# Side-chain edits in a minibinder against the antirestriction protein ArdA

ArdA target sequence: MESIYIYLTPYDRNHDDMGFYIYPFAYRTYGDYLDVLQEDHLEPALEQGVEEWEFADSDGINSYCTDAVGINKDNWELLKELFAFADDIGLSPMQIIEVSDHFGSATGASYLEEAFMGKYDSMLDYAYSIIDDQGGPVEEQAENYFNFDAFGNELKVDFLYSYYLDDWEDRFDSEEEAEQAYEEKYDERDKDVAEWFIYDVVGDLQSAVGDNMTDYFDYKKFARDLEYEYTEIEGCIWWSH

Starting binder sequence: MFDKYLKILSVKNPLKKLYGIFFFLNESKEEGYSVEEFIDFLEKEGILDIYDEENQEKIKEKLREKYNQ

Co-folded model of the target and the binder:
């Protein structure tokens, strides 16, 4: 943050050679920054006839430099607080500015602190974290995110193992023949039979699957739905409500 | 003709039994049997007896639907 610069240039182009770089965040207070700006730059230049200045450029903070001589106190304090929060969570100054810009111009640290959900490798990892913190899916989640493919595949594998591999000698001339028959059927799926049986024959998921219903929670589908409420930026999850 | 299915379809678990029933529906169709011949087998051997009468009819109707797909 100390290397973040503002470039100021004289308004009168006849003095373009008097432009200078200044580092507003190298100082502990805004007042200390202003003292350096006045004493080291503006006062000496006034002695040479340069009275008016303009903001020309900065290192990634142009939108916060709204004054003729660069950054004002309110924007300086806003950025200082953003940079302090960034340091607390392990982000760079430029990274937290990117996050702030996503939520809208001049979004401050107080908002981002409330929006910050944590550091996660992915939305899927965040989805696992939510469910783990709850001690498992609540009933509505378990019903809405039941993975019929996983459940149906488990029924298929259990059946095929029993039919082809348990006591294979009763049905096949060799173990290799039994294994080949098993492998030929392994890729078949019929999840619509499982779904139909649960809802049309049994009448509800809890009655059909019981306490193991949470074992078939579709974390990928849940993570995709979380993207409507949360945003992943710079390895962090942010509530974007 | 359907005797090879009988051992595995005698399982007590209703979900595993149901999967086996629909799996062998496909096998029986490939071998040229009608869905009604397969249903008659299921009834004759008592394979559907663990389901109540309403669910037995639902299962038979679903078998006819899948056979014609």
């Amino acid at each position: 943050m100390e290397s973040i610069y503002i470039y100021l240039t004289p308004y009168d182009r006849n003095h373009d050679d008097m432009g200078f770089y200044i580092y507003p965040f190298a100082y502990r207070t805004y007042g200390d920054y202003l003292d350096v700006l006045q004493e080291d730059h503006l006062e000496p230049a006034l002695e040479q006839g340069v009275e008016e200045w303009e903001f020309a450029d900065s290192d990634g903070i142009n939108s916060y430099c709204t004054d003729a001589v660069g950054i004002n106190k309110d924007n300086w304090e806003l950025l200082k607080e953003l940079f302090a929060f960034a340091d607390d969570i392990g982000l760079s100054p430029m990274q937290i500015i990117e996050v702030s810009d996503h939520f809208g111009s001049a979004t401050g640290a107080s908002y981002l602190e409330e929006a910050f959900m944590g550091k996660y490798d992915s939305m899927l990892d965040y989805a696992y974290s939510i469910i783990d913190d709850q001690g498992g899916p609540v009933e509505e989640q378990a019903e809405n995110y039941f993975n019929f493919d996983a459940f149906g595949n488990e029924l298929k594998v259990d059946f095929l193992y029993s039919y082809y591999l348990d006591d294979w000698e009763d049905r096949f001339d060799s173990e290799e023949e039994a294994e080949q028959a098993y492998e030929e059927k392994y890729d078949e799926r019929d999840k619509d039979v499982a779904e139909w049986f649960i809802y049309d024959v049994v009448g509800d998921l809890q009655s059909a699957v019981g306490d193991n219903m949470t074992d078939y929670f579709d974390y990928k589908k849940f993570a995709r739905d979380l993207e409507y409420e949360y945003t992943e930026i710079e390895g962090c999850i942010w509530w974007s409500h | 003709m359907f005797d090879k299915y009988l051992k595995i379809l005698s399982v007590k678990n209703p979900l595993k039994k149901l999967y086996g029933i629909f799996f062998f529906l496909n096998e029986s169709k490939e071998e040229g049997y009608s869905v009604e011949e397969f249903i008659d087998f299921l009834e004759k051997e008592g394979i559907l007896d663990i389901y109540d009468e309403e669910n037995q009819e639902k299962i038979k109707e679903k078998l006819r639907e899948k056979y014609n797909q």

The site is a largely helical surface where Phe159, Tyr163, Trp196 and Phe197 lie among charged residues. The 69-residue binder meets it mainly through helix 2, flanked by helices 1 and 4; residues numbered above 150 are the target's. All structures and outcomes here are computed, and none is measured.

## Phe23 to Tyr and Phe24 to Leu

These helix 2 edits, placed in the starting design, shift predicted binding very favorably. Tyr23 keeps Phe159 and Leu160, gives up Lys185 and hydrogen-bonds to Tyr164. The smaller Leu24 still covers Phe159 and Tyr163, while binder Tyr5 and Glu27 newly reach Tyr163. Either edit could be responsible. This variant becomes the incumbent, the best design so far and the base for further edits.

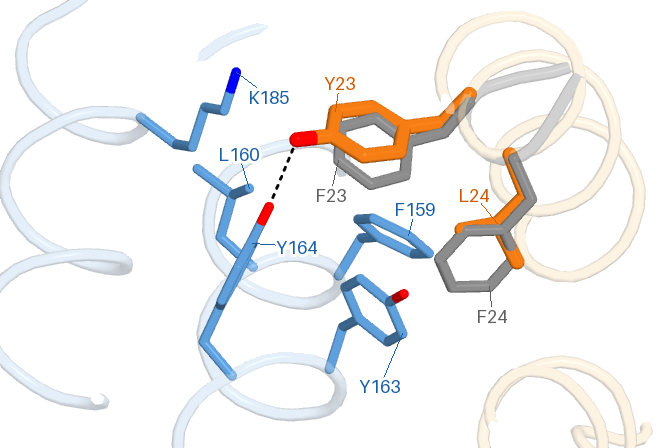
Phe23 to Tyr and Phe24 to Leu near Phe159, Tyr163 and Tyr164, with the old binder laid onto the new pose (old side chains gray, new orange, target residues blue). Each close-up shows one of several predicted models, with close polar atoms joined by dashes; some don't hold up in repeat predictions, and the text doesn't count them.

## Leu15 to Asp, Tyr23 to Phe and Lys66 to Ile

Compared with the incumbent, this variant produces tighter predicted binding. On helix 2, Asp15 surrenders most of leucine's packing, and Phe23 trades its hydrogen bond for contact with Tyr163, Tyr164 and Lys185. On helix 4, position 66 moves from Trp196 to Val201. The binder repositions, bringing Tyr19 against Val193 and Trp196, which may offset the lost packing. All three edits are carried forward.

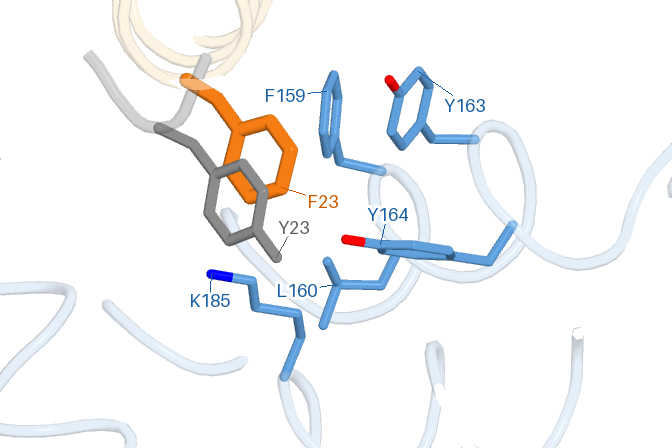
Tyr23 to Phe beside Phe159, Leu160 and Tyr164.

## Leu18 to Met and Glu27 to Lys

The computed annotation for this pair is strongly affinity-reducing, and no reliable complex emerges. In the incumbent's helix 2, Leu18 lies against Phe197 and Val201, and Glu27 hydrogen-bonds to Tyr163. Lysine cannot accept that bond, which may contribute.

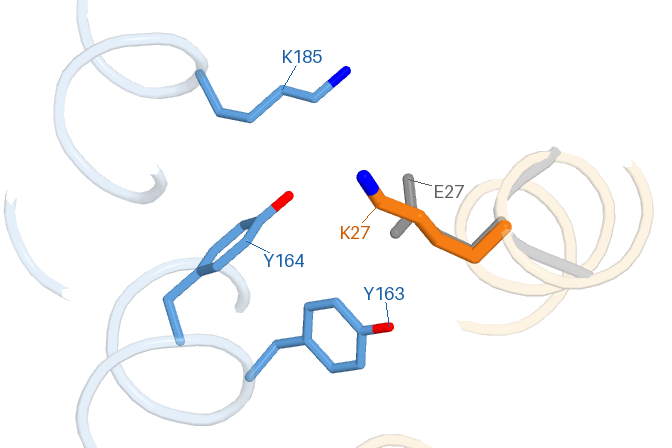
Glu27 to Lys, overlaid on the earlier pose, near Tyr163 and Lys185.

## Asp15 to Phe and Ile66 to Phe

For this binder, these edits are predicted to be binding-neutral. Phe15 fills a hydrophobic patch including Phe151, Leu155 and Ile198, while Phe66 leaves Val201 for Lys191 and Val193. The binder shifts, and Tyr19 loses Val193 and Trp196, so gains and losses plausibly cancel. The incumbent stands.

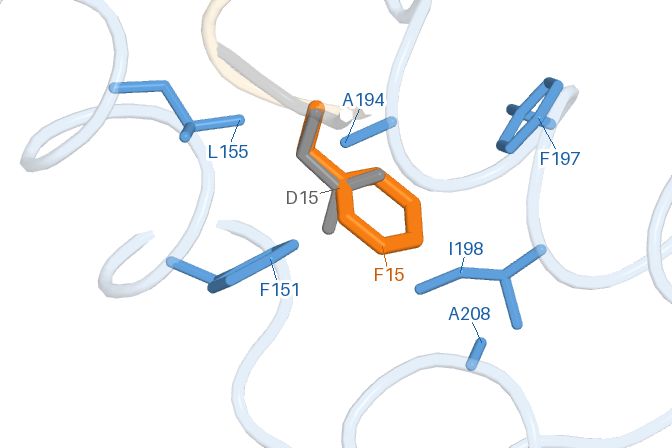
Asp15 to Phe near Phe151, Leu155 and Phe197, with the old binder laid onto the new pose.

## Asp15 to Tyr and Tyr19 to Trp

With these edits, the binder is expected to bind less avidly. Tyr15, like aspartate, only grazes the target, and Trp19 keeps tyrosine's partners, including Phe159, Trp196 and Phe197. The contacts do not explain the decline.

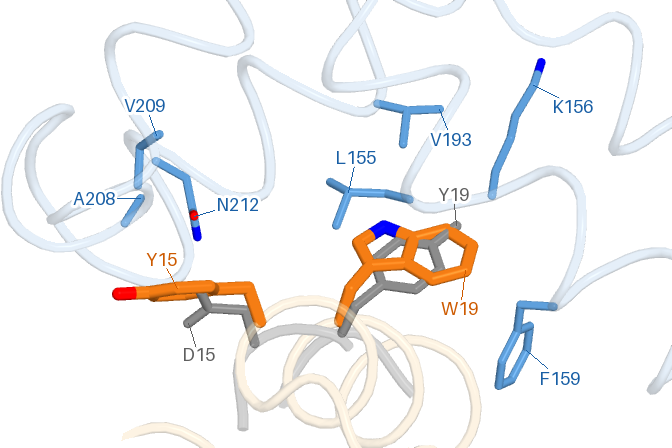
Asp15 to Tyr and Tyr19 to Trp near Leu155, Phe159 and Ala208.

## Phe23 to Ile and Glu27 to Gln

This variant shows greatly reduced predicted binding and cannot be placed on the target with confidence. Branched isoleucine may fail to span the surface that Phe23 covers between Phe159 and Lys185, and neutral glutamine may be a weaker partner for Tyr163.

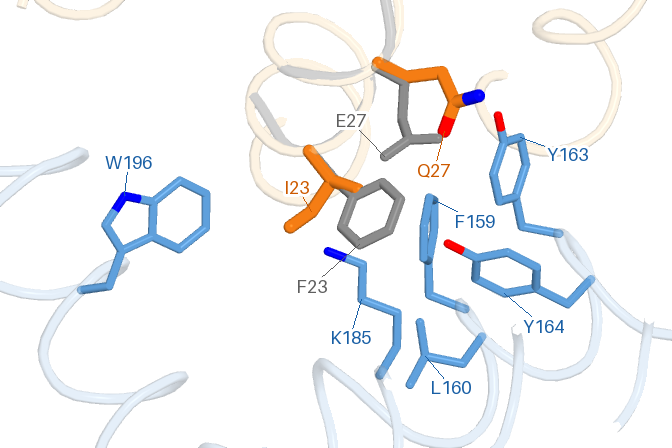
Phe23 to Ile and Glu27 to Gln, overlaid on the earlier pose, near Phe159 and Tyr163.

## Gly20 to Leu and Phe22 to Tyr

Placed in the incumbent, these helix 2 edits shift modelled binding very unfavorably, leaving the binding mode uncertain. Gly20 just brushes Phe159, so leucine may lack room. Phe22 rests on Trp196 and Val201, where an added hydroxyl could be costly to bury.

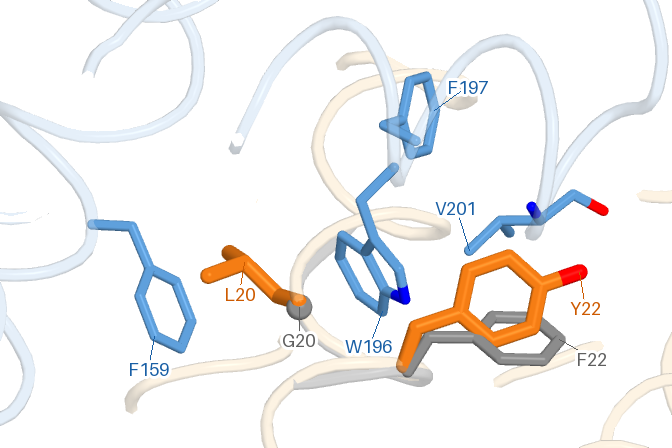
Gly20 to Leu and Phe22 to Tyr, overlaid on the earlier pose, near Phe159 and Trp196.

## Leu24 to Tyr and Lys62 to Glu

Relative to the incumbent, this pair produces much looser predicted binding, with no dependable structure. Tyrosine may crowd Phe159 and Tyr163, where Leu24 fits. Lys62, on helix 4, only skims Asp200 and Val201, but glutamate there could repel the aspartate.

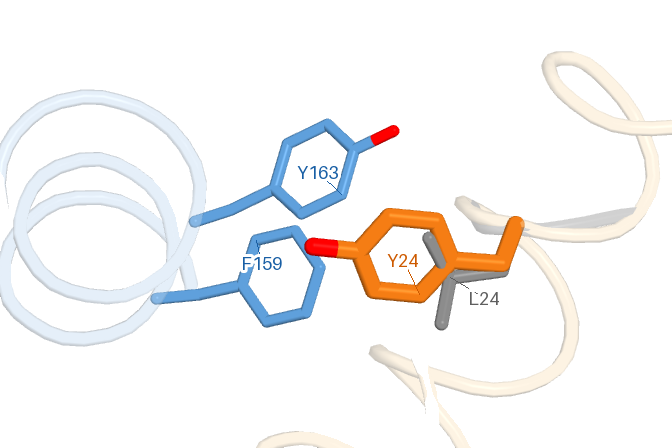
Leu24 to Tyr, overlaid on the earlier pose, beside Phe159 and Tyr163.

## Ile8 to Pro and Lys12 to Asp

The computed annotation here is affinity-enhancing. In helix 1, Pro8 retains Phe159 and Ser162 and adds Tyr163, a ring-against-ring contact that often suits proline. Binder Lys4 also gains Arg171. Loop position 12 has no lasting target contact before or after, though an indirect effect remains possible. Both edits enter the incumbent.

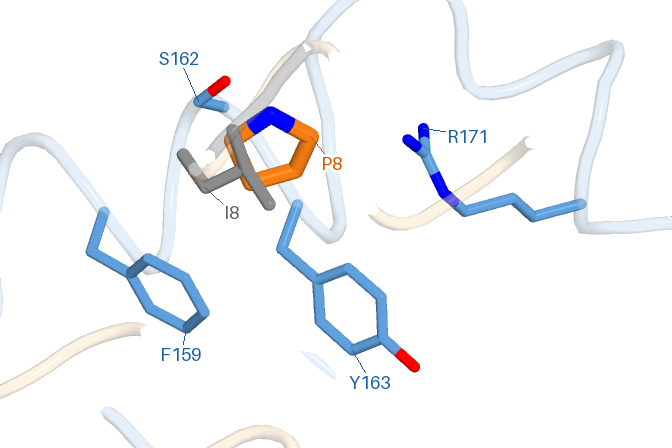
Ile8 to Pro near Phe159, Ser162, Tyr163 and Arg171.

## Pro8 to Ile and Tyr19 to Phe

For this binder, the pair greatly hinders predicted binding. Ile8 keeps proline's partners, but Phe19 loses Lys156, and the hydrogen bond from Glu27 to Tyr163 disappears. These modest changes do not show which edit causes so large a decline.

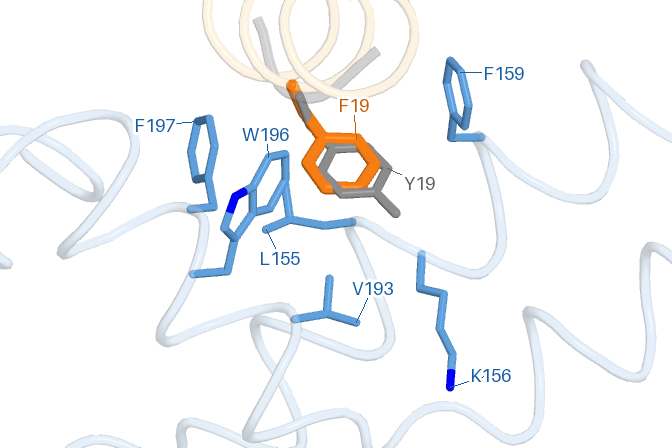
Tyr19 to Phe among Lys156, Phe159 and Trp196.

## Asp15 to Trp and Phe22 to Val

With these edits, the binder is expected to bind far less avidly. Trp15 spreads over the patch around Phe151 and Ile198, while Val22 meets Val193 instead of Trp196 and Val201. The binder moves, and helix 1 loses its links to Tyr163, Asp166 and Arg171. Local packing apparently comes at the expense of the wider interface.

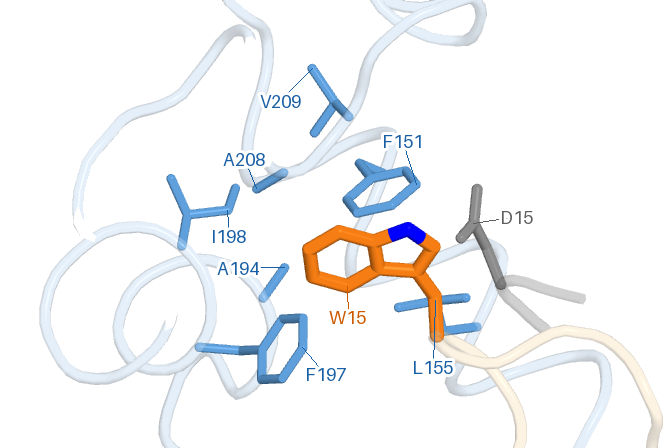
Asp15 to Trp near Phe151, Leu155 and Ile198.

## Tyr19 to Phe and Ile66 to Phe

This variant shows essentially unchanged predicted binding. Phe19 keeps all of tyrosine's partners, this time including Lys156, and Phe66 adds Trp196 and Asp200 to Val201. The hydroxyl at position 19 may be dispensable, or Phe66 may compensate for its loss. Neither edit is retained.

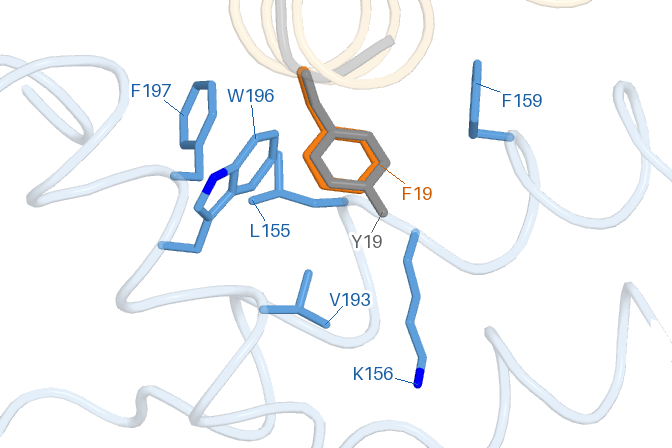
Tyr19 to Phe among Leu155, Lys156 and Phe197.

## Asp15 to Phe and Leu18 to Val

Introduced into the incumbent, these edits shift computed binding very unfavorably. Phe15 again occupies the hydrophobic patch, and Val18 still touches Phe197. However, the binder is displaced, separating Lys4 from Arg171, Tyr5 from Tyr163 and Lys7 from Asp166. The resemblance to the Trp15 variant suggests that filling this patch draws helix 1 away.

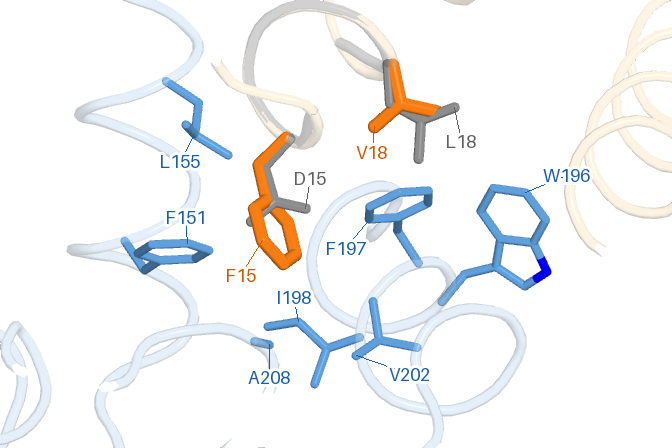
Asp15 to Phe and Leu18 to Val near Phe151 and Phe197, with the old binder laid onto the new pose.

## Phe23 to Tyr and Glu27 to Arg

Compared with the incumbent, this pair produces much looser predicted binding and no trustworthy placement. Tyr23 is accommodated in an earlier incumbent, so suspicion falls on the charge reversal at position 27, which removes the hydrogen-bond acceptor facing Tyr163.

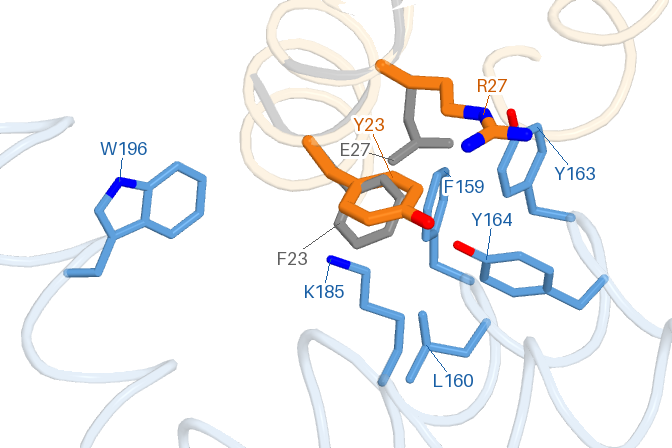
Phe23 to Tyr and Glu27 to Arg, overlaid on the earlier pose, near Tyr163 and Lys185.

## Lys4 to Gln and Phe23 to Tyr

The computed annotation for these edits is affinity-neutral. Gln4 stays against Arg171 without the backbone hydrogen bond, and Tyr23 again bonds to Tyr164 while losing Lys185. This tolerance further implicates Arg27 in the preceding variant. The incumbent is unchanged.

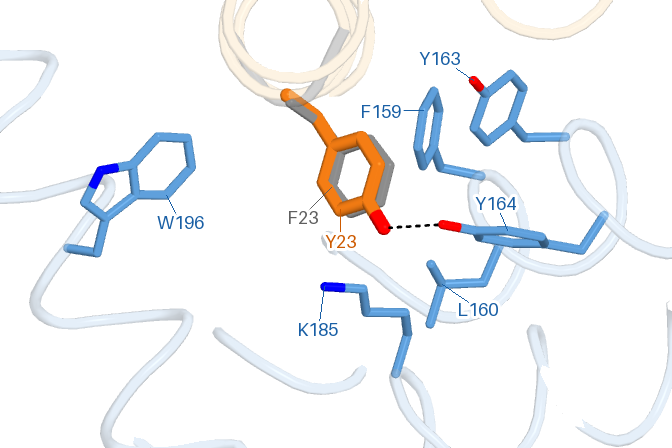
Phe23 to Tyr beside Phe159, Tyr163 and Tyr164.

## Lys7 to Gly and Glu27 to Phe

For this binder, the combination hinders predicted binding. Gly7 forfeits helix 1's salt bridges to Asp166 and Asp167. Phe27 lies against Tyr163 and Tyr164 but lacks glutamate's hydrogen bond, and Phe23 loses Tyr163. The added ring seemingly does not repay these losses.

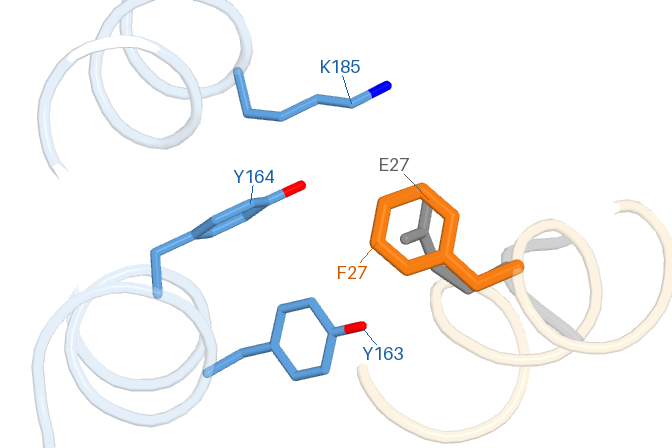
Glu27 to Phe near Tyr163, Tyr164 and Lys185.

## Phe23 to Trp and Glu27 to Lys

This variant shows sharply reduced predicted binding, without a credible model of the complex. Tryptophan may be too large for the space Phe23 fills, and Lys27 again replaces the acceptor for Tyr163 with a positive charge.

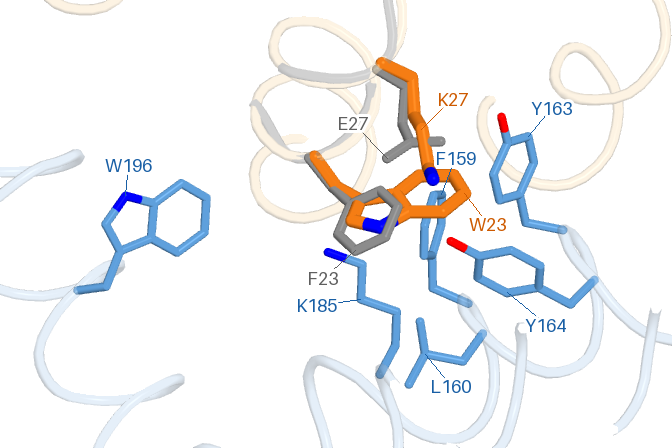
Phe23 to Trp and Glu27 to Lys, overlaid on the earlier pose, near Phe159 and Tyr163.

## The resulting design and the target's preferences

The best design overall is the Ile8 to Pro and Lys12 to Asp variant, which also carries Leu15 to Asp, Phe24 to Leu and Lys66 to Ile. Its interface is confidently modelled, and its predicted binding is far better than the starting design's.

Final sequence: MFDKYLKPLSVDNPDKKLYGIFFLLNESKEEGYSVEEFIDFLEKEGILDIYDEENQEKIKEKLREIYNQ

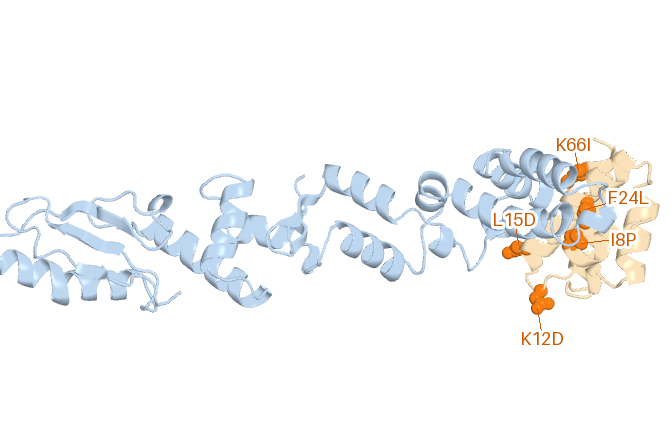
The final complex, with the target pale blue, the binder pale orange and side chains that differ from the start as orange spheres.

The predictions favor an aromatic core on binder helix 2: tyrosine, or possibly phenylalanine, at 19 among Phe159, Trp196 and Phe197; phenylalanine at 22 on Trp196 and Val201; and phenylalanine or tyrosine at 23 by Leu160 and Tyr164. Leucines at 18 and 24 flank this core, and isoleucine or phenylalanine suits 66. Target Tyr163 is best served by Glu27's hydrogen bond and packing from Tyr5 and Pro8, while Lys7 pairs with Asp166 and Asp167.

The predictions disfavor replacing Glu27, especially with a positive residue, and give no reward for large aromatics at 15, where a small, lightly engaged aspartate suffices. Variants with more bulk at 20 or 24, replacements at 18 or 22, or isoleucine or tryptophan at 23 also fare poorly. Because no edit is tested alone, each of these preferences remains an inference.